Engineer: The target is a universal stress protein from Bilophila: MEVKKILCAVDLEDTIAPSVEYAKMMASMTGASILVAYVIPAHTPYEDVYLSVNNQPNEVNNPNETIQKSMNALLAEQFAGMDATGVILVGRPSEELVKLAEEKGANLIVMGTHGRAGFDRLLFGSVAHEVVRAAPCPVMTVRPLMPKK

The starting minibinder is: MKIVKVHVYFESGDVEVSLPAPLPVDEGEEVDPHLFLKKPEFNKKNKEIQKELYETYELFEKIFEEYAELEEKKNQ

Computed backbone of the complex, before any changes:
Amino acid sequence: MEVKKILCAVDLEDTIAPSVEYAKMMASMTGASILVAYVIPAHTPYEDVYLSVNNQPNEVNNPNETIQKSMNALLAEQFAGMDATGVILVGRPSEELVKLAEEKGANLIVMGTHGRAGFDRLLFGSVAHEVVRAAPCPVMTVRPLMPKK
Amino acid sequence: MKIVKVHVYFESGDVEVSLPAPLPVDEGEEVDPHLFLKKPEFNKKNKEIQKELYETYELFEKIFEEYAELEEKKNQ
């Protein structure tokens, strides 16, 4: 197996995703490029329809400006000097990650299953399970280390 | 003999890797679609299928060993 492109799923809203360390290690060991992906979870279907109907061009209608700044900061702070590109998606996390992996030809998906600060809120076990089931490539799932007490 | 697609899982520390793999099995044999292996040891009826799975497993095992060594040095 050759690892040439890694899809690293991250969470930008609360804490640095635990997947980042392992994606960087995999890239350094294999020479792969990294796609750093954050999926903004889709709202309920009727909320999506409401936004679509009331969407007028203005800066308020671009809800991901803060998220884009967080992605840019993550890339600068954690992926400096690496071949890494950030991608922000909107939709169901498992579907968007699998679709991106297929479209970009990812050879490995790296993602967390649990977050330290947002345990089970950001990536439910069902998202990781759905990605594993549907992914075109191996999936590395990373549990966060619990703080020593 | 037939080829069944399974998900092979292996674990190192806080990391679990799953990969889809073709598995040669005997006719009528029941196969768990989810296999946890420390080291892949499959029957030798199809060396090409087993070789690719084994090489993938060894790649990840090597990376996990190197990562663990780096983390130890950072803590010293």

Analyst: None of these binders has been made or tested, so all structures and outcomes are predictions.

Engineer: What do E41D, T56A and E66K do to the binder?

Analyst: Predicted binding is weaker, so the starting design remains the template. In its helix, Thr56 rests against target Met1 and Glu66 against target Met29, while loop residue Glu41 has no steady partner. Alanine offers Met1 less surface, but the mutant cannot be placed reliably, leaving the cause uncertain.

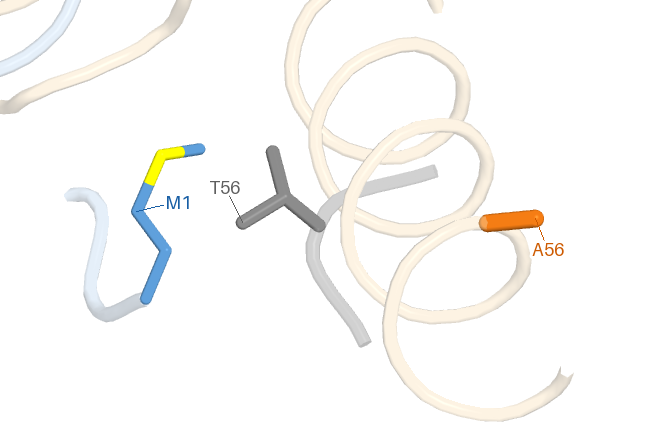
T56A is overlaid on the template's pose near target Met1, with the old side chain gray, the new one orange and the target residue blue. Here and below, any dashes link polar atoms that lie close in one sampled model; the discussion ignores those that don't recur across predictions.

Engineer: What about V17I, T56S and E66R?

Analyst: The modelled interface deteriorates, and the template stays. The same two helix positions change, along with Val17, which lies against target Met140 from the binder's second strand. Isoleucine adds bulk and serine removes a methyl group, but no trustworthy pose shows whether either matters.

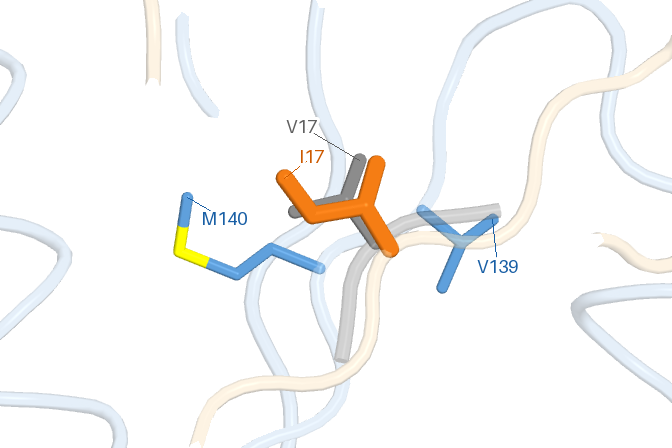
V17I is shown with target Val139 and Met140.

Engineer: And D14E, I63G and F64N?

Analyst: These are expected to reduce affinity and are dropped. In the template, loop residue Asp14 forms a backbone hydrogen bond with target Arg143. From the helix, Ile63 covers target Met26 and Met29, and Phe64 meets target Met140. The mutant has no dependable pose, plausibly because glycine and polar asparagine cover these greasy methionines poorly.

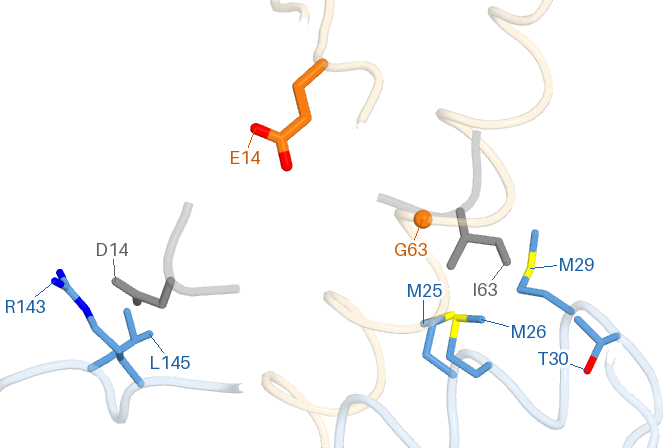
D14E and I63G are overlaid on the template's pose near target Met25, Met26, Met29 and Arg143.

Engineer: How does the mutant with D14G, P24L and H34F fare?

Analyst: Predicted binding is stronger, and it becomes the template. On the binder's third strand, His34 has no steady contact, whereas Phe34 lies against target His129 and Arg133. Gly14 gives up the backbone bond to target Arg143, and second-strand position 24 engages nothing either way. The new aromatic packing is the likeliest contributor, though it is not isolated.

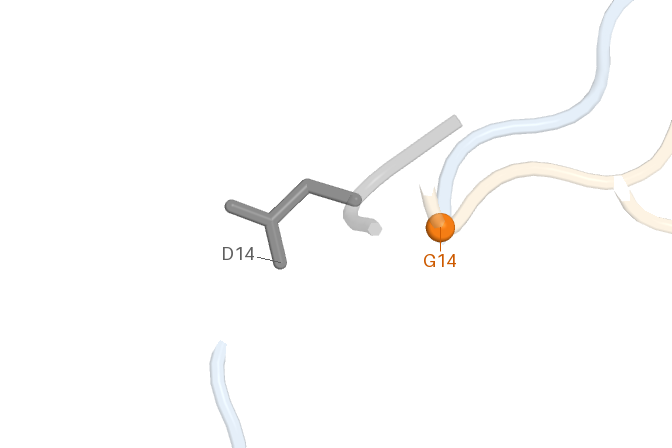
D14G is shown with the old binder overlaid on the new pose and no target residue close enough to draw.

Engineer: What happens with L59F and E66K in the helix?

Analyst: The modelled interface improves greatly, and both are kept. Binder Leu59 only grazes target Met1 and Val3, while the larger Phe59 settles against both, suggesting that its ring fills out this hydrophobic patch. Lys66 contacts target Met29 as the glutamate does. Elsewhere, binder His7 gains a hydrogen bond to the backbone of target Val132, and binder Thr56 loses its packing with Met1.

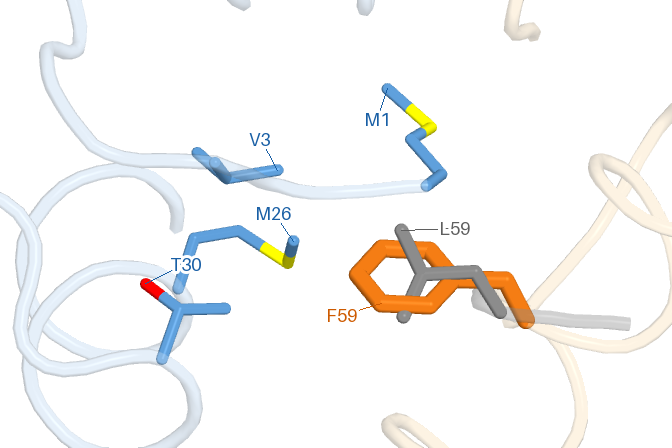
L59F is shown with target Met1, Val3, Met26 and Thr30.

Engineer: What about F60L, I63Y and F64Y, also in the helix?

Analyst: Predicted binding is much weaker, so the template stands. Its Phe60 nestles among target Met1, Met26, Leu108 and Met140, but the mutant sits differently, with Leu60 against target Tyr22 and Met25. Binder position 63 trades target Met26 and Met29 for Met25. Position 64 goes from covering target Tyr22, Met25 and Met140 to skimming Tyr22. The altered shapes and added hydroxyls probably fit this nonpolar surface poorly.

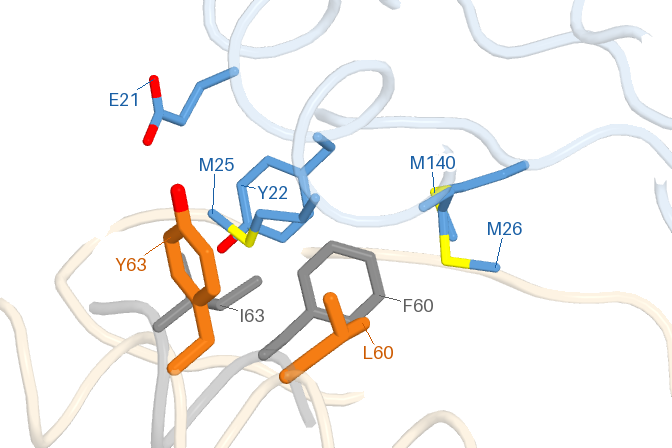
F60L and I63Y appear near target Tyr22, Met25, Met26 and Met140, with the old binder overlaid on the new pose.

Engineer: How about G13Y, K66R and Y67R?

Analyst: The modelled interface deteriorates sharply, and none is kept. Binder loop residue Gly13 hydrogen-bonds through its backbone to target Tyr22, which Tyr13 hardly reaches. Arg66 keeps the contact with target Met29, but binder positions 67 and 70 lose it. Arg67 still meets target Met25, adding a salt bridge to target Glu21 and a hydrogen bond to Tyr22. These gains may not repay the loss of glycine's flexibility and of methionine coverage.

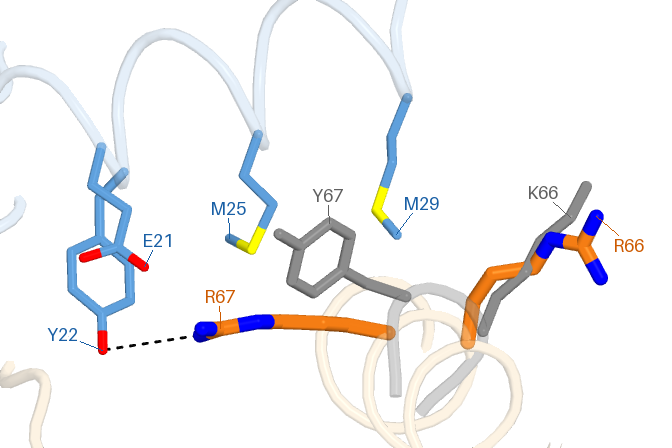
Y67R and K66R are shown with target Glu21, Tyr22, Met25 and Met29.

Engineer: What do E16Q, P40F and F64L give?

Analyst: They are expected to enhance affinity and join the template. On the second strand, Gln16 keeps the backbone bonding to target Thr141 but loses glutamate's salt bridge to target Arg143. Loop position 40 stays unengaged. Leu64 retains target Tyr22 while releasing Met25 and Met140. Meanwhile binder Pro20, Phe60 and Ile63 pick up target Cys137, Pro138 and Met25, respectively, so the benefit may lie in how the whole binder settles.

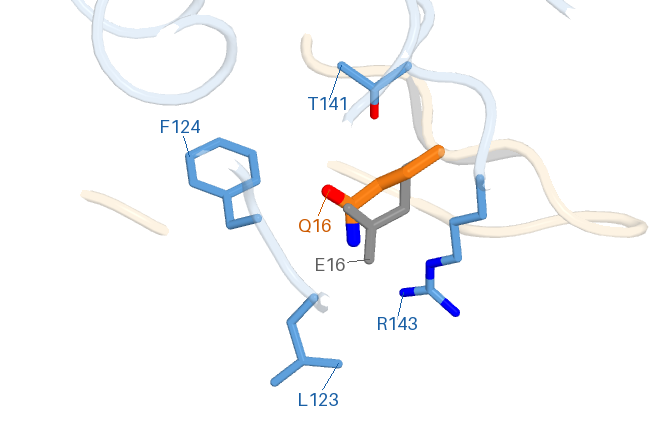
E16Q is shown with target Leu123, Phe124, Thr141 and Arg143.

Engineer: And V17Y with E71W?

Analyst: Predicted binding is far weaker, leaving the template unchanged. Trp71 removes a negative charge from the helix near target Glu21, which should help, but scarcely touches that residue. Tyr17 meets target Met140 as valine does, while binder Pro20 loses its packing with target Cys137. A bulky ring at 17 may disturb the seating of the strand.

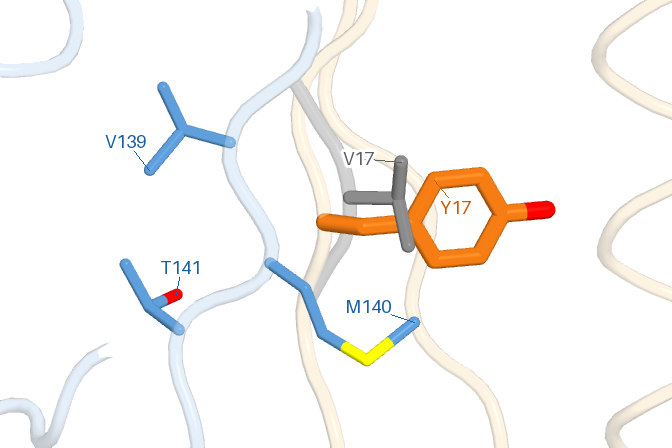
V17Y is shown with target Val139, Met140 and Thr141.

Engineer: What comes of E11D, G13R and F34L?

Analyst: They are expected to reduce affinity greatly and are discarded. In the template, first-strand Glu11 pairs with target Arg143, Gly13 bonds to target Tyr22, and Phe34 covers target His129 and Arg133. A shorter acid, a less flexible loop and a missing ring could each hurt, but there is no reliable pose to distinguish them.

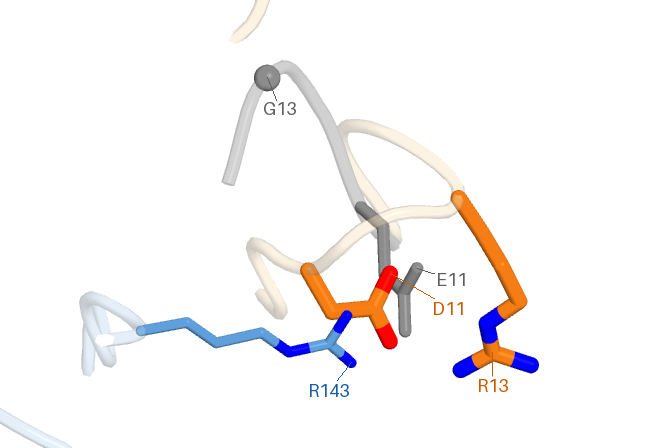
E11D and G13R are overlaid on the template's pose beside target Arg143.

Engineer: What about E11F, F34V and K66T?

Analyst: Predicted binding is much weaker, and the template holds. Phe11 cannot form the salt bridge to target Arg143, Val34 offers less surface to target His129 and Arg133, and Thr66 has less reach toward target Met29. That is chemical inference only, since this mutant's placement is also uncertain.

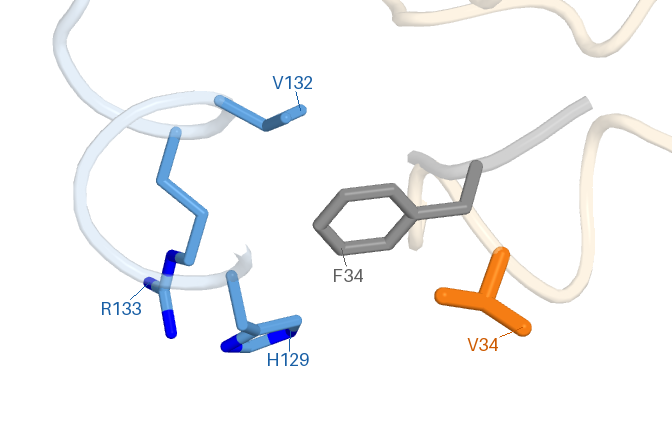
F34V is overlaid on the template's pose near target His129, Val132 and Arg133.

Engineer: How do S12A, L70E and E71K fare?

Analyst: The modelled interface improves, and all three carry forward. On the helix, Lys71 turns a like-charge encounter with target Glu21 into a salt bridge, a plausible source of the gain. Glu70 loses leucine's faint touch on target Met29, and first-strand position 12 remains without a partner. Binder Leu64 picks up target Met140, although binder Glu11, Gly13 and Lys66 lose their links to target Arg143, Tyr22 and Met29, respectively.

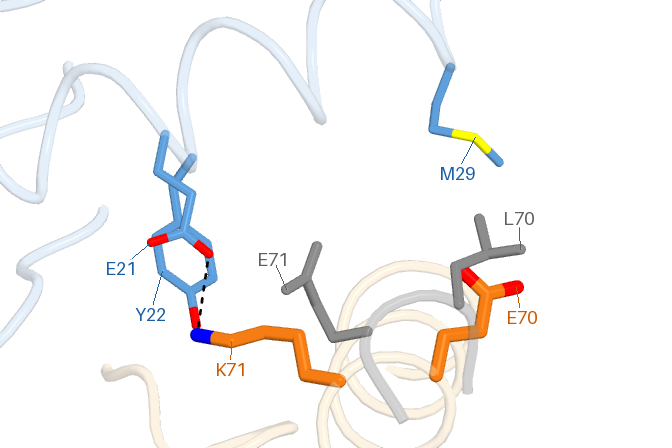
E71K and L70E are shown with target Glu21, Tyr22 and Met29.

Engineer: And K5R with F34Q?

Analyst: Predicted binding is weaker, so neither stays. On the first strand, position 5 merely shifts a glancing contact from target Arg133 to Ala135. Gln34 only brushes target His129 and Arg133, where phenylalanine packs against both. Together with the leucine and valine mutants, this suggests a preference for a nonpolar ring at 34, though each carries other mutations.

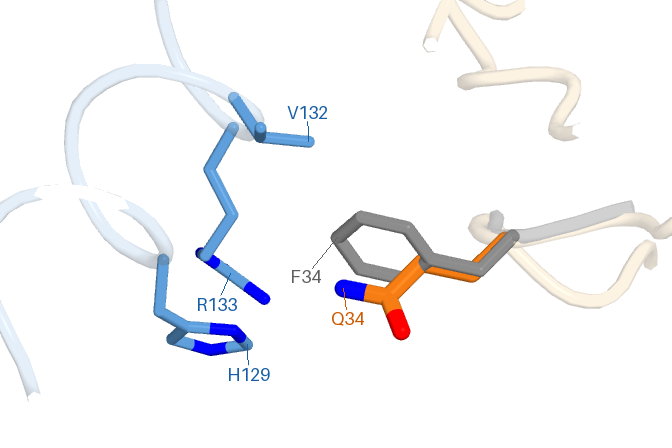
F34Q is shown with target His129, Val132 and Arg133.

Engineer: What do F60S, L64I and Y67E do?

Analyst: The modelled interface deteriorates severely, and the template is retained. No convincing pose emerges. Ser60 removes the ring from the target's hydrophobic patch, and Ile64 changes the branching beside target Tyr22 and Met140. Binder Tyr67 lies across target Glu21, Tyr22 and Met25 and hydrogen-bonds to Glu21, which a glutamate would probably repel.

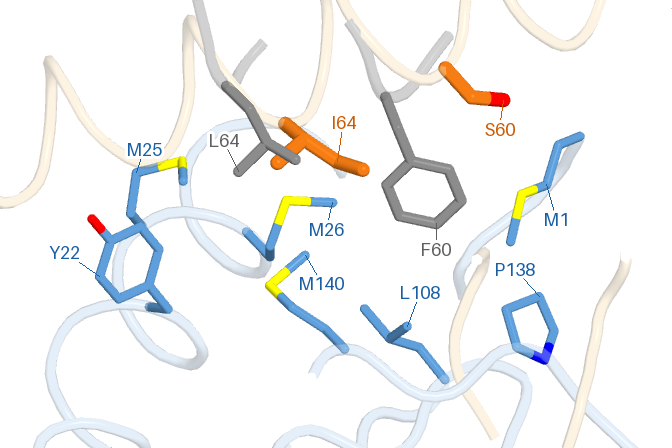
F60S and L64I are overlaid on the template's pose near target Met1, Tyr22, Met26, Leu108 and Met140.

Engineer: How about K5I, V17F and P20V?

Analyst: A large reduction in affinity is expected, so these are set aside. Ile5 loses a light touch on target Arg133. Second-strand Pro20 skims target Ala135, Pro136 and Cys137, whereas Val20 reaches only Ala135. Phe17 still meets target Met140, and binder Tyr9 gains target Phe124, so the contacts hardly explain so large a drop. Crowding at 17 would fit the isoleucine and tyrosine mutants too.

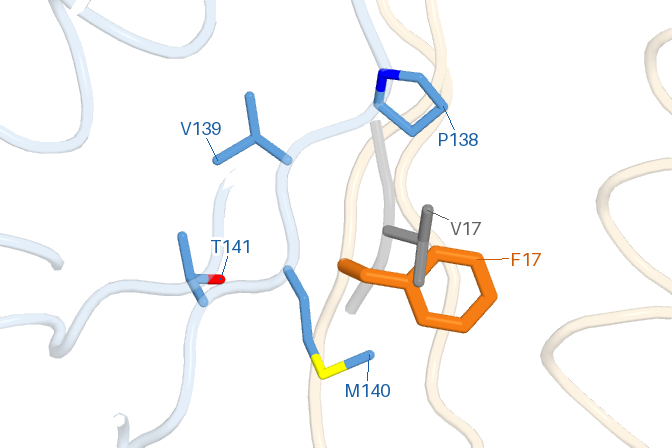
V17F is shown with target Pro138, Val139, Met140 and Thr141.

Engineer: What about Q16Y and L19W on the second strand?

Analyst: Predicted binding is far weaker, and the template stays. Tyr16 preserves the backbone bond with target Thr141 and adds packing against target Leu123 and Arg143. Trp19 meets target Pro138 as leucine does, and binder Glu11 regains its salt bridge to Arg143. These contacts do not explain the result.

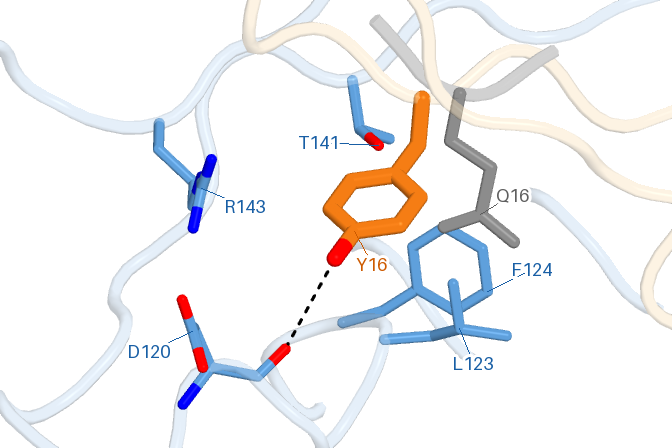
Q16Y is shown with target Leu123, Phe124, Thr141 and Arg143.

Engineer: And H7A with T56G?

Analyst: These are expected to enhance affinity, and both are kept. First-strand Ala7 still rests on target Val132, without histidine's hydrogen bond there or its contact with target Arg133. Position 56 only grazes target Met1 either way. Binder Lys5 now hydrogen-bonds to the backbone of target Ala134 and Ala135, and binder Pro20 gains target Pro138, while binder Ser18 leaves Val132. Smaller side chains may let their neighbours settle closer.

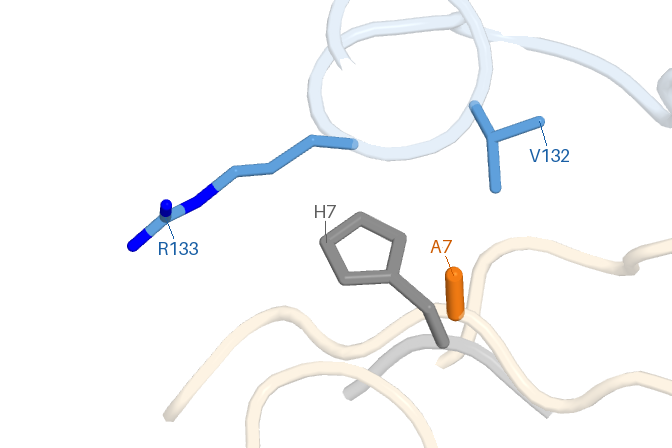
H7A is shown with target Val132 and Arg133.

Engineer: Which design is best overall?

Analyst: This last mutant, with a confidently modelled interface and much stronger predicted binding than the start. It carries H7A, S12A, D14G, E16Q, P24L, H34F, P40F, T56G, L59F, F64L, E66K, L70E and E71K.

Its sequence is: MKIVKVAVYFEAGGVQVSLPAPLLVDEGEEVDPFLFLKKFEFNKKNKEIQKELYEGYEFFEKILEKYAEEKEKKNQ

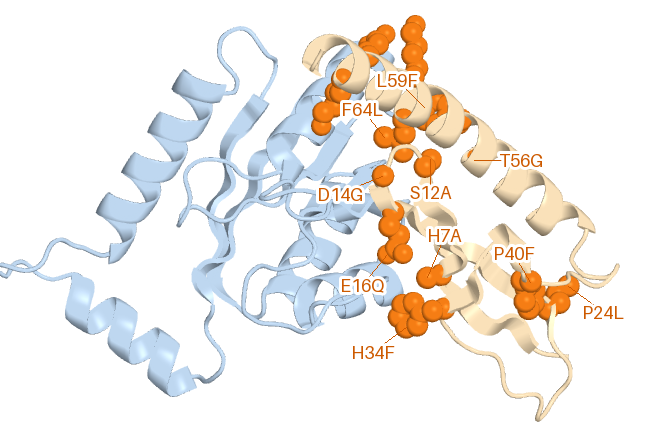
The final complex shows the target in pale blue and the binder in pale orange, with side chains that differ from the start as orange spheres.

Engineer: What does this target want from a binder?

Analyst: The predictions favor a hydrophobic helix face over the target's methionine-rich surface. Binder Phe59 covers target Met1 and Val3, Phe60 sits among target Met1, Met26, Leu108, Pro138 and Met140, and the binder's aliphatic Ile63 and Leu64 extend the packing. Target Glu21 is complemented by a hydrogen-bonding tyrosine at binder position 67 and a positive charge at 71.

They also favor a strand whose backbone pairs with target Thr141 and Val139 through binder positions 16 and 18, flanked by modest nonpolar residues: Val15, Val17, Leu19 and Pro20. Around target His129 to Ala135, the preferred binder has a nonpolar ring at 34, a small residue at 7 and a lysine at 5 reaching the target backbone.

They disfavor added bulk at 17, large aromatics at 16 and 19, large replacements for Gly13, an acid facing target Glu21, and losing the binder's rings at 34, 60 or 67. Every mutant combines mutations, so these single-position preferences remain inferences.